A binder for this site on BolA, a global transcriptional regulator from a Gammaproteobacteria bacterium, faces a mixed chemical problem. Helices present aliphatic and aromatic side chains beside a lysine, while the neighboring strand and loops offer histidines and backbone groups that are costly to bury without hydrogen-bond partners.

Target sequence: MIVQNKIDKLLRDNLNVSKLIIKNESNKHNVPPNSESHFNVQIVSDDFQDLSQIQRHKKVYKAVESLLTEIHAFSITAITTSEFKENPSLRDTPDCEN

Starting minibinder, 79 residues: GSNSSEGLLSAKELVKILEKVLDSSKEEKKKVVKMLAKNAEEEYKEQVKNFAKLLEGANEKEAKEIVELLIKFLKAQEQ

Here is the predicted structure of the unmutated complex.
Amino acid sequence: MIVQNKIDKLLRDNLNVSKLIIKNESNKHNVPPNSESHFNVQIVSDDFQDLSQIQRHKKVYKAVESLLTEIHAFSITAITTSEFKENPSLRDTPDCEN
Amino acid sequence: GSNSSEGLLSAKELVKILEKVLDSSKEEKKKVVKMLAKNAEEEYKEQVKNFAKLLEGANEKEAKEIVELLIKFLKAQEQ
Repeated sequence: MIVQNKIDKLLRDNLNVSKLIIKNESNKHNVPPNSESHFNVQIVSDDFQDLSQIQRHKKVYKAVESLLTEIHAFSITAITTSEFKENPSLRDTPDCEN
Repeated sequence: GSNSSEGLLSAKELVKILEKVLDSSKEEKKKVVKMLAKNAEEEYKEQVKNFAKLLEGANEKEAKEIVELLIKFLKAQEQ
């Protein structure tokens, strides 16, 4: 979980994180064993207030910029605390749609 | 080496194609990114699919921004 712990730290250091769930999903793909290349990130932060989906994605990518050479895929769910309160389905997205 | 992997596209090849469509319509961007998701090397397939999903709800400005971000990500893989 080396890369996963770095993602966690960078997101918490660079965004005001209310809730963060990171899952290594590399085993769902045809990649080497013990890979840390495919992640599902579910992040709740009011830093996303009034931002479009692409602007929210840009904030996440900027926060983890130093790790982009190690990460081959990010599935990002980025919502505000208000959005989470109305629809707490963050944990229901581990099986992302193809 | 565009013929190196029997129809699967490297990060460098993906970037070349994506740069060609930066000034195209959002509909052309959607079609191209969807095609790239099917033809990318395995390690990038899911990421290109993630960006194809972002494009579904995008206006013209957002579609360009989405493709630019995918290019930035793929260029990071090349060093």

All structures and binding outcomes below came from computational prediction, and none was measured. Each trial was compared with the baseline, meaning the best design up to that point.

Trial 1 made L8G/E62D/E65D/Q77H. Binder L8 had no stable contact, E62 lay against target I54, E65 grazed target I54 and K58, and Q77 hydrogen-bonded to the target's L68 backbone. The set was expected to enhance affinity and became the baseline. D62 stayed on I54, while D65 formed a salt bridge with K58 and a hydrogen bond to target Q55. H77 bonded to the backbones of target L68 and I71 and rested against T69 and H72. Either D65 or H77 could explain the gain, but neither was tested alone.

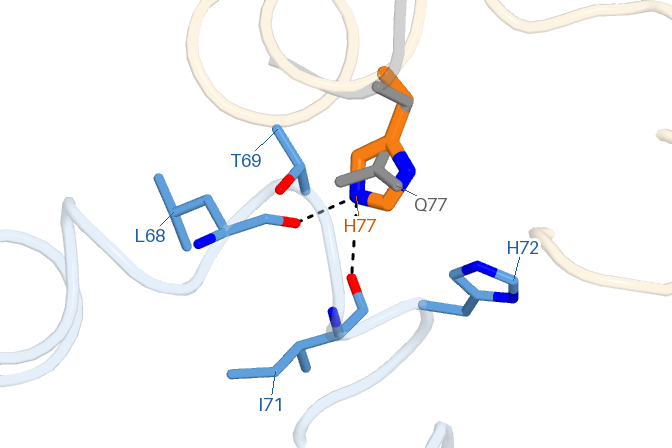
Q77H beside target L68, T69, I71 and H72, with the old side chain gray, the new one orange and target residues blue. Here and below, any dashes link polar atoms that lie close in one sampled model; the description keeps to bonds found in a majority of the models.

Trial 2 tried E43A/N50H, where E43 had touched target H72 and N50 had brushed target F74 and S75. It was inferior by the score. The A43 backbone bonded to target H38, and H50 reached target H57, S75 and I76, while binder D65 lost its bond to Q55. With so much contact added, the cause of the setback was unclear.

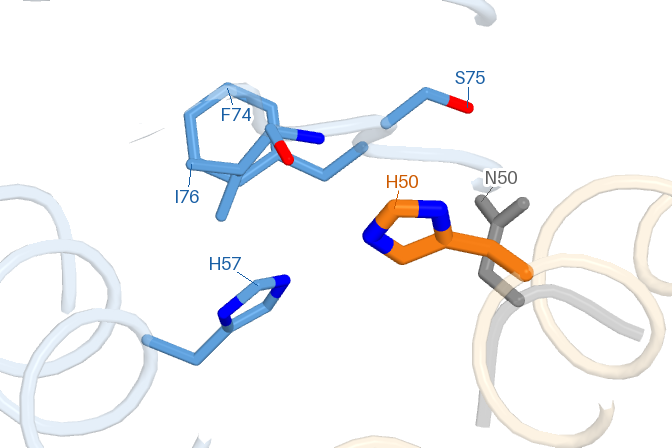
N50H with target H57, F74, S75 and I76.

Trial 3, N50W/F73N, replaced the same asparagine along with a phenylalanine that sat against target Y61, I71 and H72. The pair was predicted to be very harmful, and the binder could not be placed reliably. Crowding at the strand or loss of aromatic packing may have been responsible.

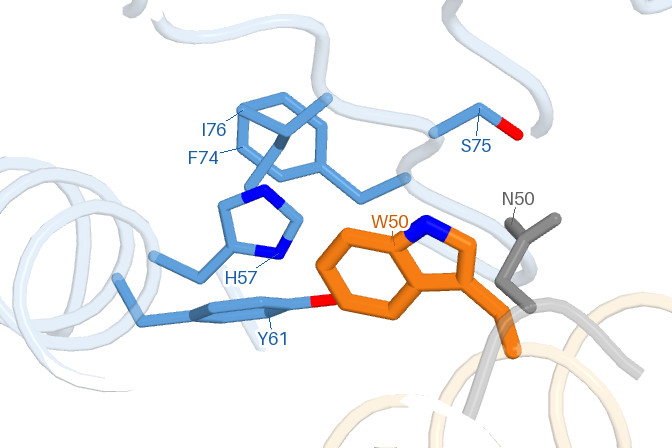
N50W near target H57, Y61 and F74 through I76.

Trial 4 combined E43R/L54T/H77L. E43 had contacted target H72, binder L54 had covered target Q53 and H57, and H77 had bonded to the target's L68 and I71 backbones. Affinity was expected to fall sharply, and no dependable complex emerged. A leucine side chain cannot make histidine's hydrogen bonds, though the other changes could also have contributed.

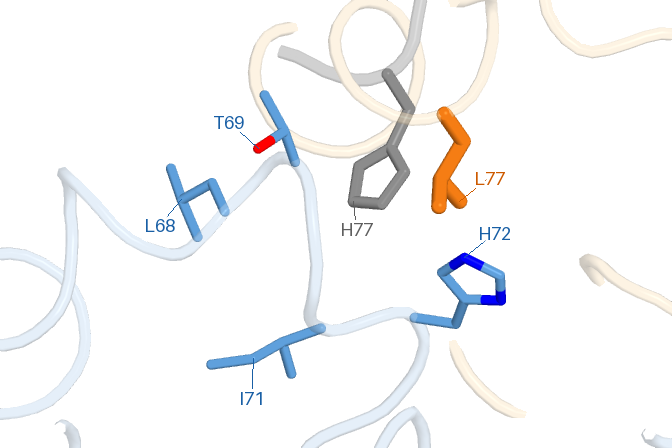
H77L with target L68, T69, I71 and H72.

Trial 5 introduced E43W/Q47E/D62H/L69W. E43 and D62 had touched target H72 and I54, respectively. Q47 had hydrogen-bonded to target Y61 and the F74 backbone, and L69 had nestled among target I54, H57, K58 and Y61. The variant was far inferior by the score, with no trustworthy binding geometry. Plausibly, glutamate lacked a needed hydrogen-bond donor, or tryptophan overfilled the leucine's space.

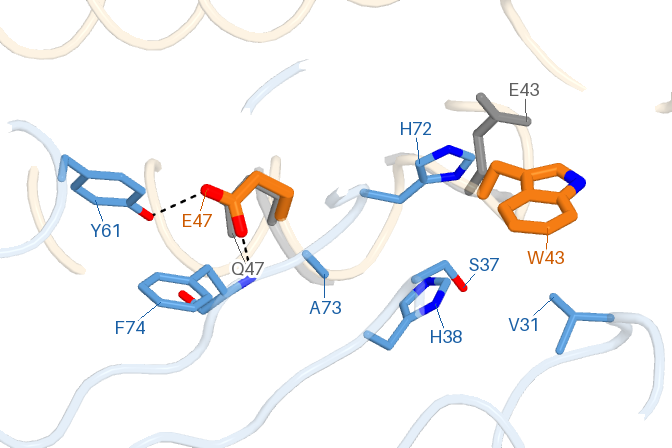
Q47E and E43W amid target H38, Y61, H72, A73 and F74.

Trial 6 made F51K/I66Y/L69F/K72E. Besides the enclosed L69, this altered F51 against target Y61, I66 against target I54, and K72, which had formed a salt bridge with target E65. It was predicted to be severely harmful, and its placement was uncertain. Possible causes included charge in a nonpolar contact, oversized rings and repulsion from the target's glutamate.

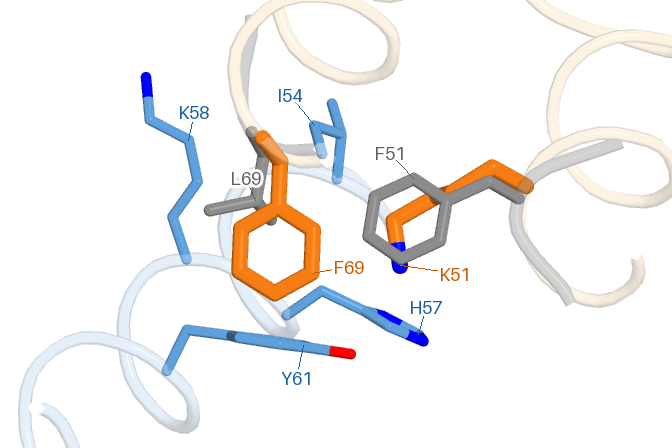
L69F and F51K, laid onto the earlier design's pose, with target I54, H57, K58 and Y61.

Trial 7, Q47L/L54M/L69K, changed the glutamine bonded to target Y61 and F74 and both leucines lying on the helix around target H57. It was expected to reduce affinity greatly. No reliable complex was available to interpret, but removing hydrogen bonds at one spot while introducing charge at a greasy one probably mismatched the surface.

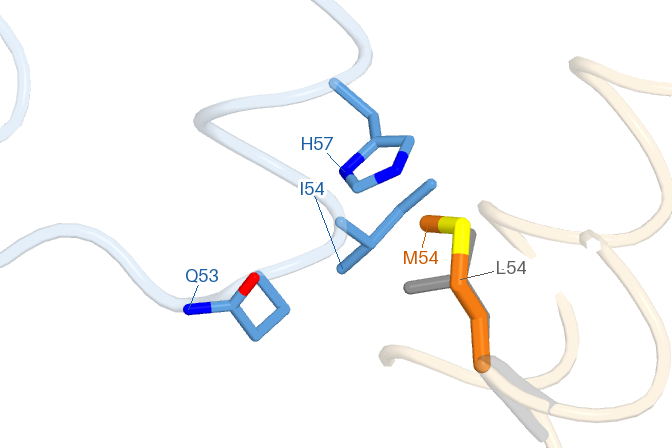
L54M, laid onto the earlier design's pose, with target Q53, I54 and H57.

Trial 8 tested I66Y/F73M, where I66 had met target I54 and F73 had met target Y61, I71 and H72. The pair was predicted to be harmful. Y66 added a bond to the I54 backbone, and M73 kept the ring's partners while reaching target L68. However, binder L69 lost target I54 and D65 lost target Q55, suggesting that the helix sat less snugly.

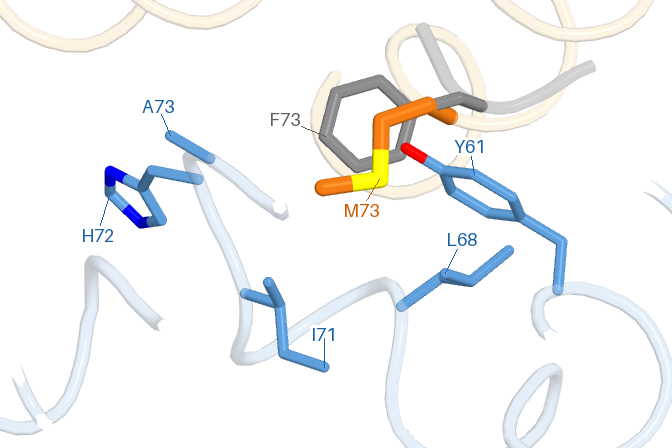
F73M among target Y61, L68, I71, H72 and A73.

Trial 9 paired L54F/I66V. The leucine had rested on target Q53 and H57, and the isoleucine on target I54. The result was inferior by the score. F54 and V66 both touched target I54, but binder L69 no longer did, so the larger ring may have displaced useful packing.

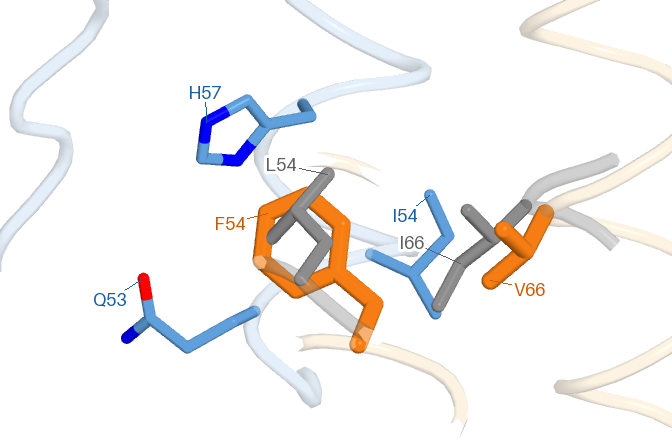
L54F and I66V with target Q53, I54 and H57.

Trial 10 made E43I/A52L/I66V. E43 had leaned on target H72 and I66 on target I54, while A52 had no persistent partner on the target. This was predicted to be helpful, and all three changes were carried forward. I43 and V66 kept those contacts, L52 made none, and binder D62 gained a hydrogen bond to target S52. Isoleucine may suit the H72 ring, although credit could not be assigned. The presence of V66 here also pointed toward L54F as the previous trial's problem.

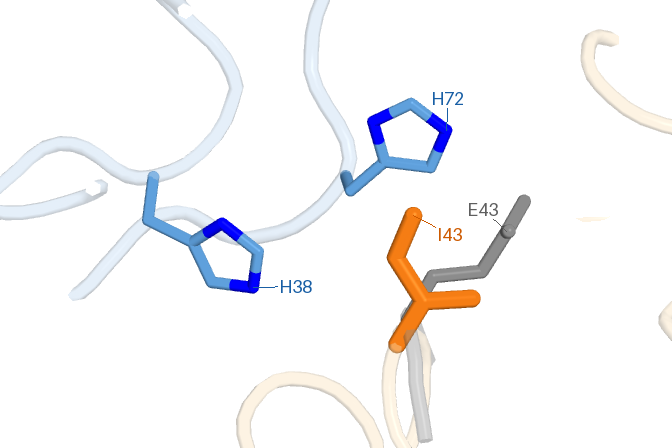
E43I beside target H38 and H72.

Trial 11 tried E46L/D62T/V66I/F73Y. E46 and D62 had hydrogen-bonded to target H29 and S52, V66 had touched target I54, and F73 had lain against target Y61, I71 and H72. The set was expected to reduce affinity substantially. Y73 bonded to the target backbone from I71 to A73, but L46 and T62 kept only packing contacts. The lost polar bonds, or the cost of accommodating a hydroxyl, may have outweighed the additions.

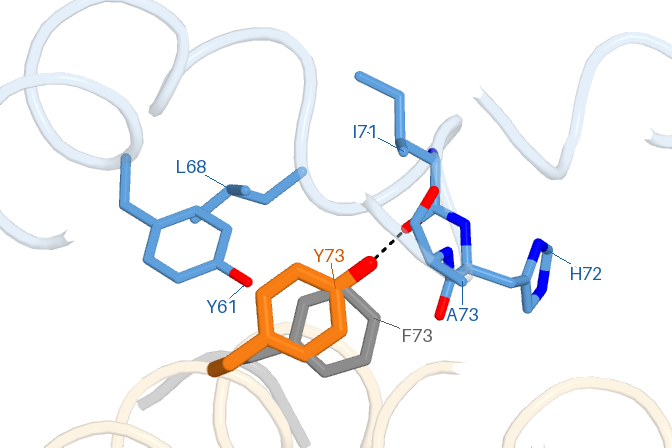
F73Y among target Y61, L68, I71, H72 and A73.

Trial 12, S4N/K53R, changed a loop residue and a helix 3 residue, neither in regular contact with the target. It was predicted to be harmless but no improvement, so the baseline stood. The new side chains also stayed clear of the target. Binder E46 lost its bond to target H29, suggesting that this bond was dispensable.

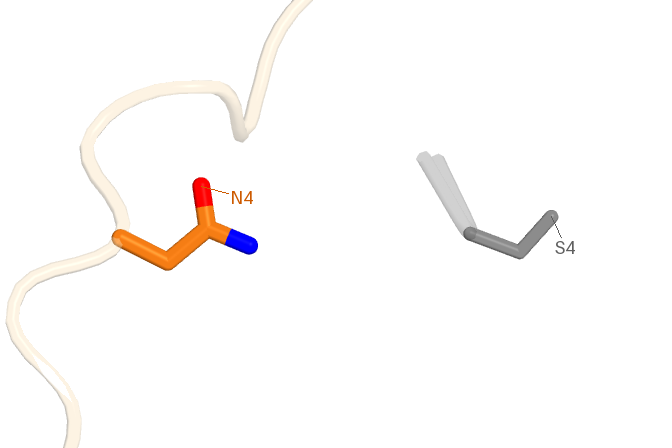
S4N, with the old binder laid onto the new pose and no target residue close enough to draw.

Trial 13 made E6D/A11P in the opening loop and helix 1, again at positions without lasting target contacts. It was superior by the score and became the baseline. Neither new residue engaged the target, so contacts did not explain the gain. Proline can favor the start of a helix, which is one possibility.

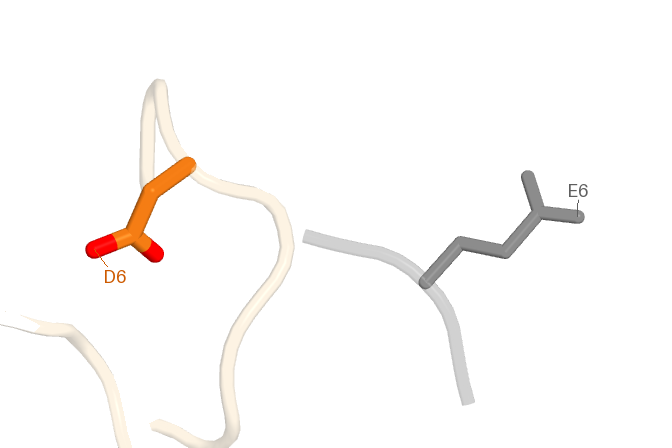
E6D, with the old binder laid onto the new pose and no target residue within drawing range.

Trial 14 combined S4N/A76L. S4 had no consistent target partner, whereas A76 had touched target L68. The pair was expected to enhance affinity and was kept. L76 remained on L68, which binder F73 now also contacted, while N4 stayed unengaged. Since S4N had appeared in a neutral trial, fuller nonpolar coverage of L68 was the likelier explanation.

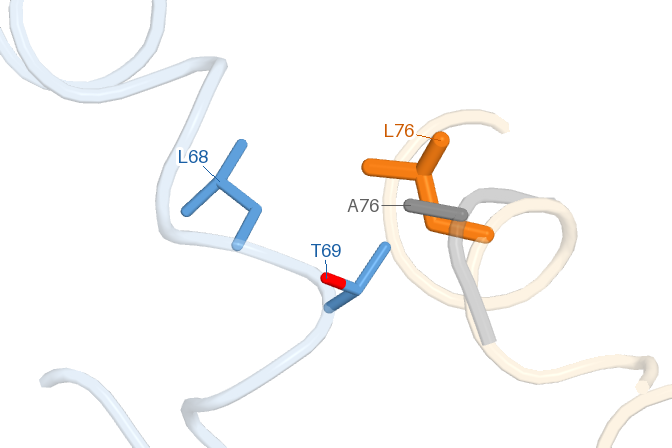
A76L next to target L68 and T69.

Trial 15 tested N50S/D62H, replacing residues that had hydrogen-bonded to target S75 and S52. It was far inferior by the score. S50 only skimmed the strand, H62 retained just its contact with target I54, and binder F73 lost target I71. Serine was perhaps too short, and histidine poorly shaped, to preserve the bonds.

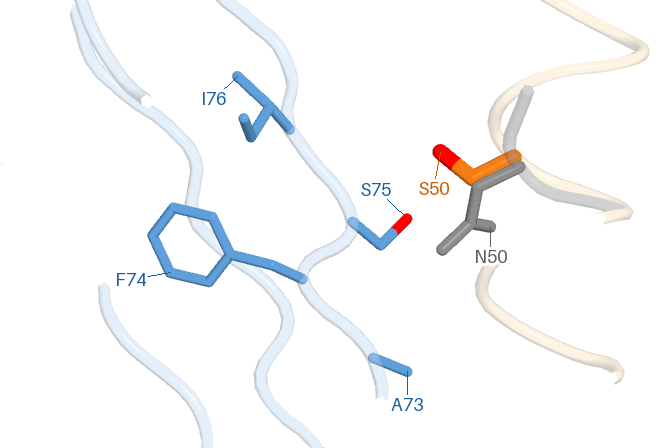
N50S alongside target A73 through I76.

Trial 16 made L54F/L69N. Binder L54 had covered target Q53, I54 and H57, and L69 had fitted among target I54, H57, K58 and Y61. The changes were predicted to be strongly harmful. F54 lost target I54 and N69 kept only K58, which probably hollowed out the nonpolar center of the interface.

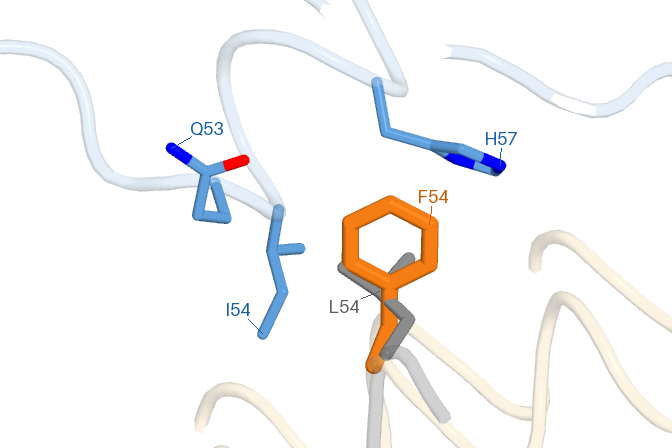
L54F with target Q53, I54 and H57.

The best design came from trial 14 and carried S4N/E6D/L8G/A11P/E43I/A52L/E62D/E65D/I66V/A76L/Q77H. It was far superior to the start by the score, with a confidently predicted interface.

Final sequence: GSNNSDGGLSPKELVKILEKVLDSSKEEKKKVVKMLAKNAEEIYKEQVKNFLKLLEGANEKDAKDVVELLIKFLKLHEQ

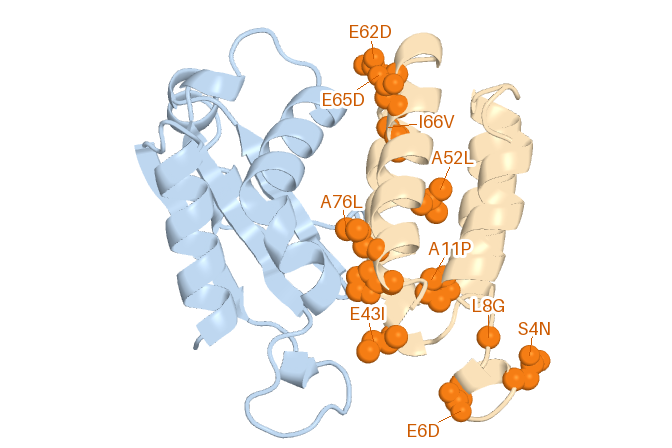
The final complex, with the target pale blue, the binder pale orange and side chains that differ from the start as orange spheres.

For this target, the predictions favored a closely fitted nonpolar center: binder L54, V66 and L69 around target I54, F51 against target Y61, and F73 and L76 over target L68, with I43 nearby on target H72. Around it they favored polar groups of suitable reach: the Q47 amide for target Y61 and the F74 backbone, N50 for target S75, short acids at binder 62 and 65 for target S52 and K58, and H77 for the target's L68 and I71 backbones.

They disfavored variants with charged, polar or bulkier residues at binder 69, a ring at 54, or replacements for Q47, N50 or F73, even where new contacts appeared. Because every trial bundled several changes, these preferences for individual positions remain inferences.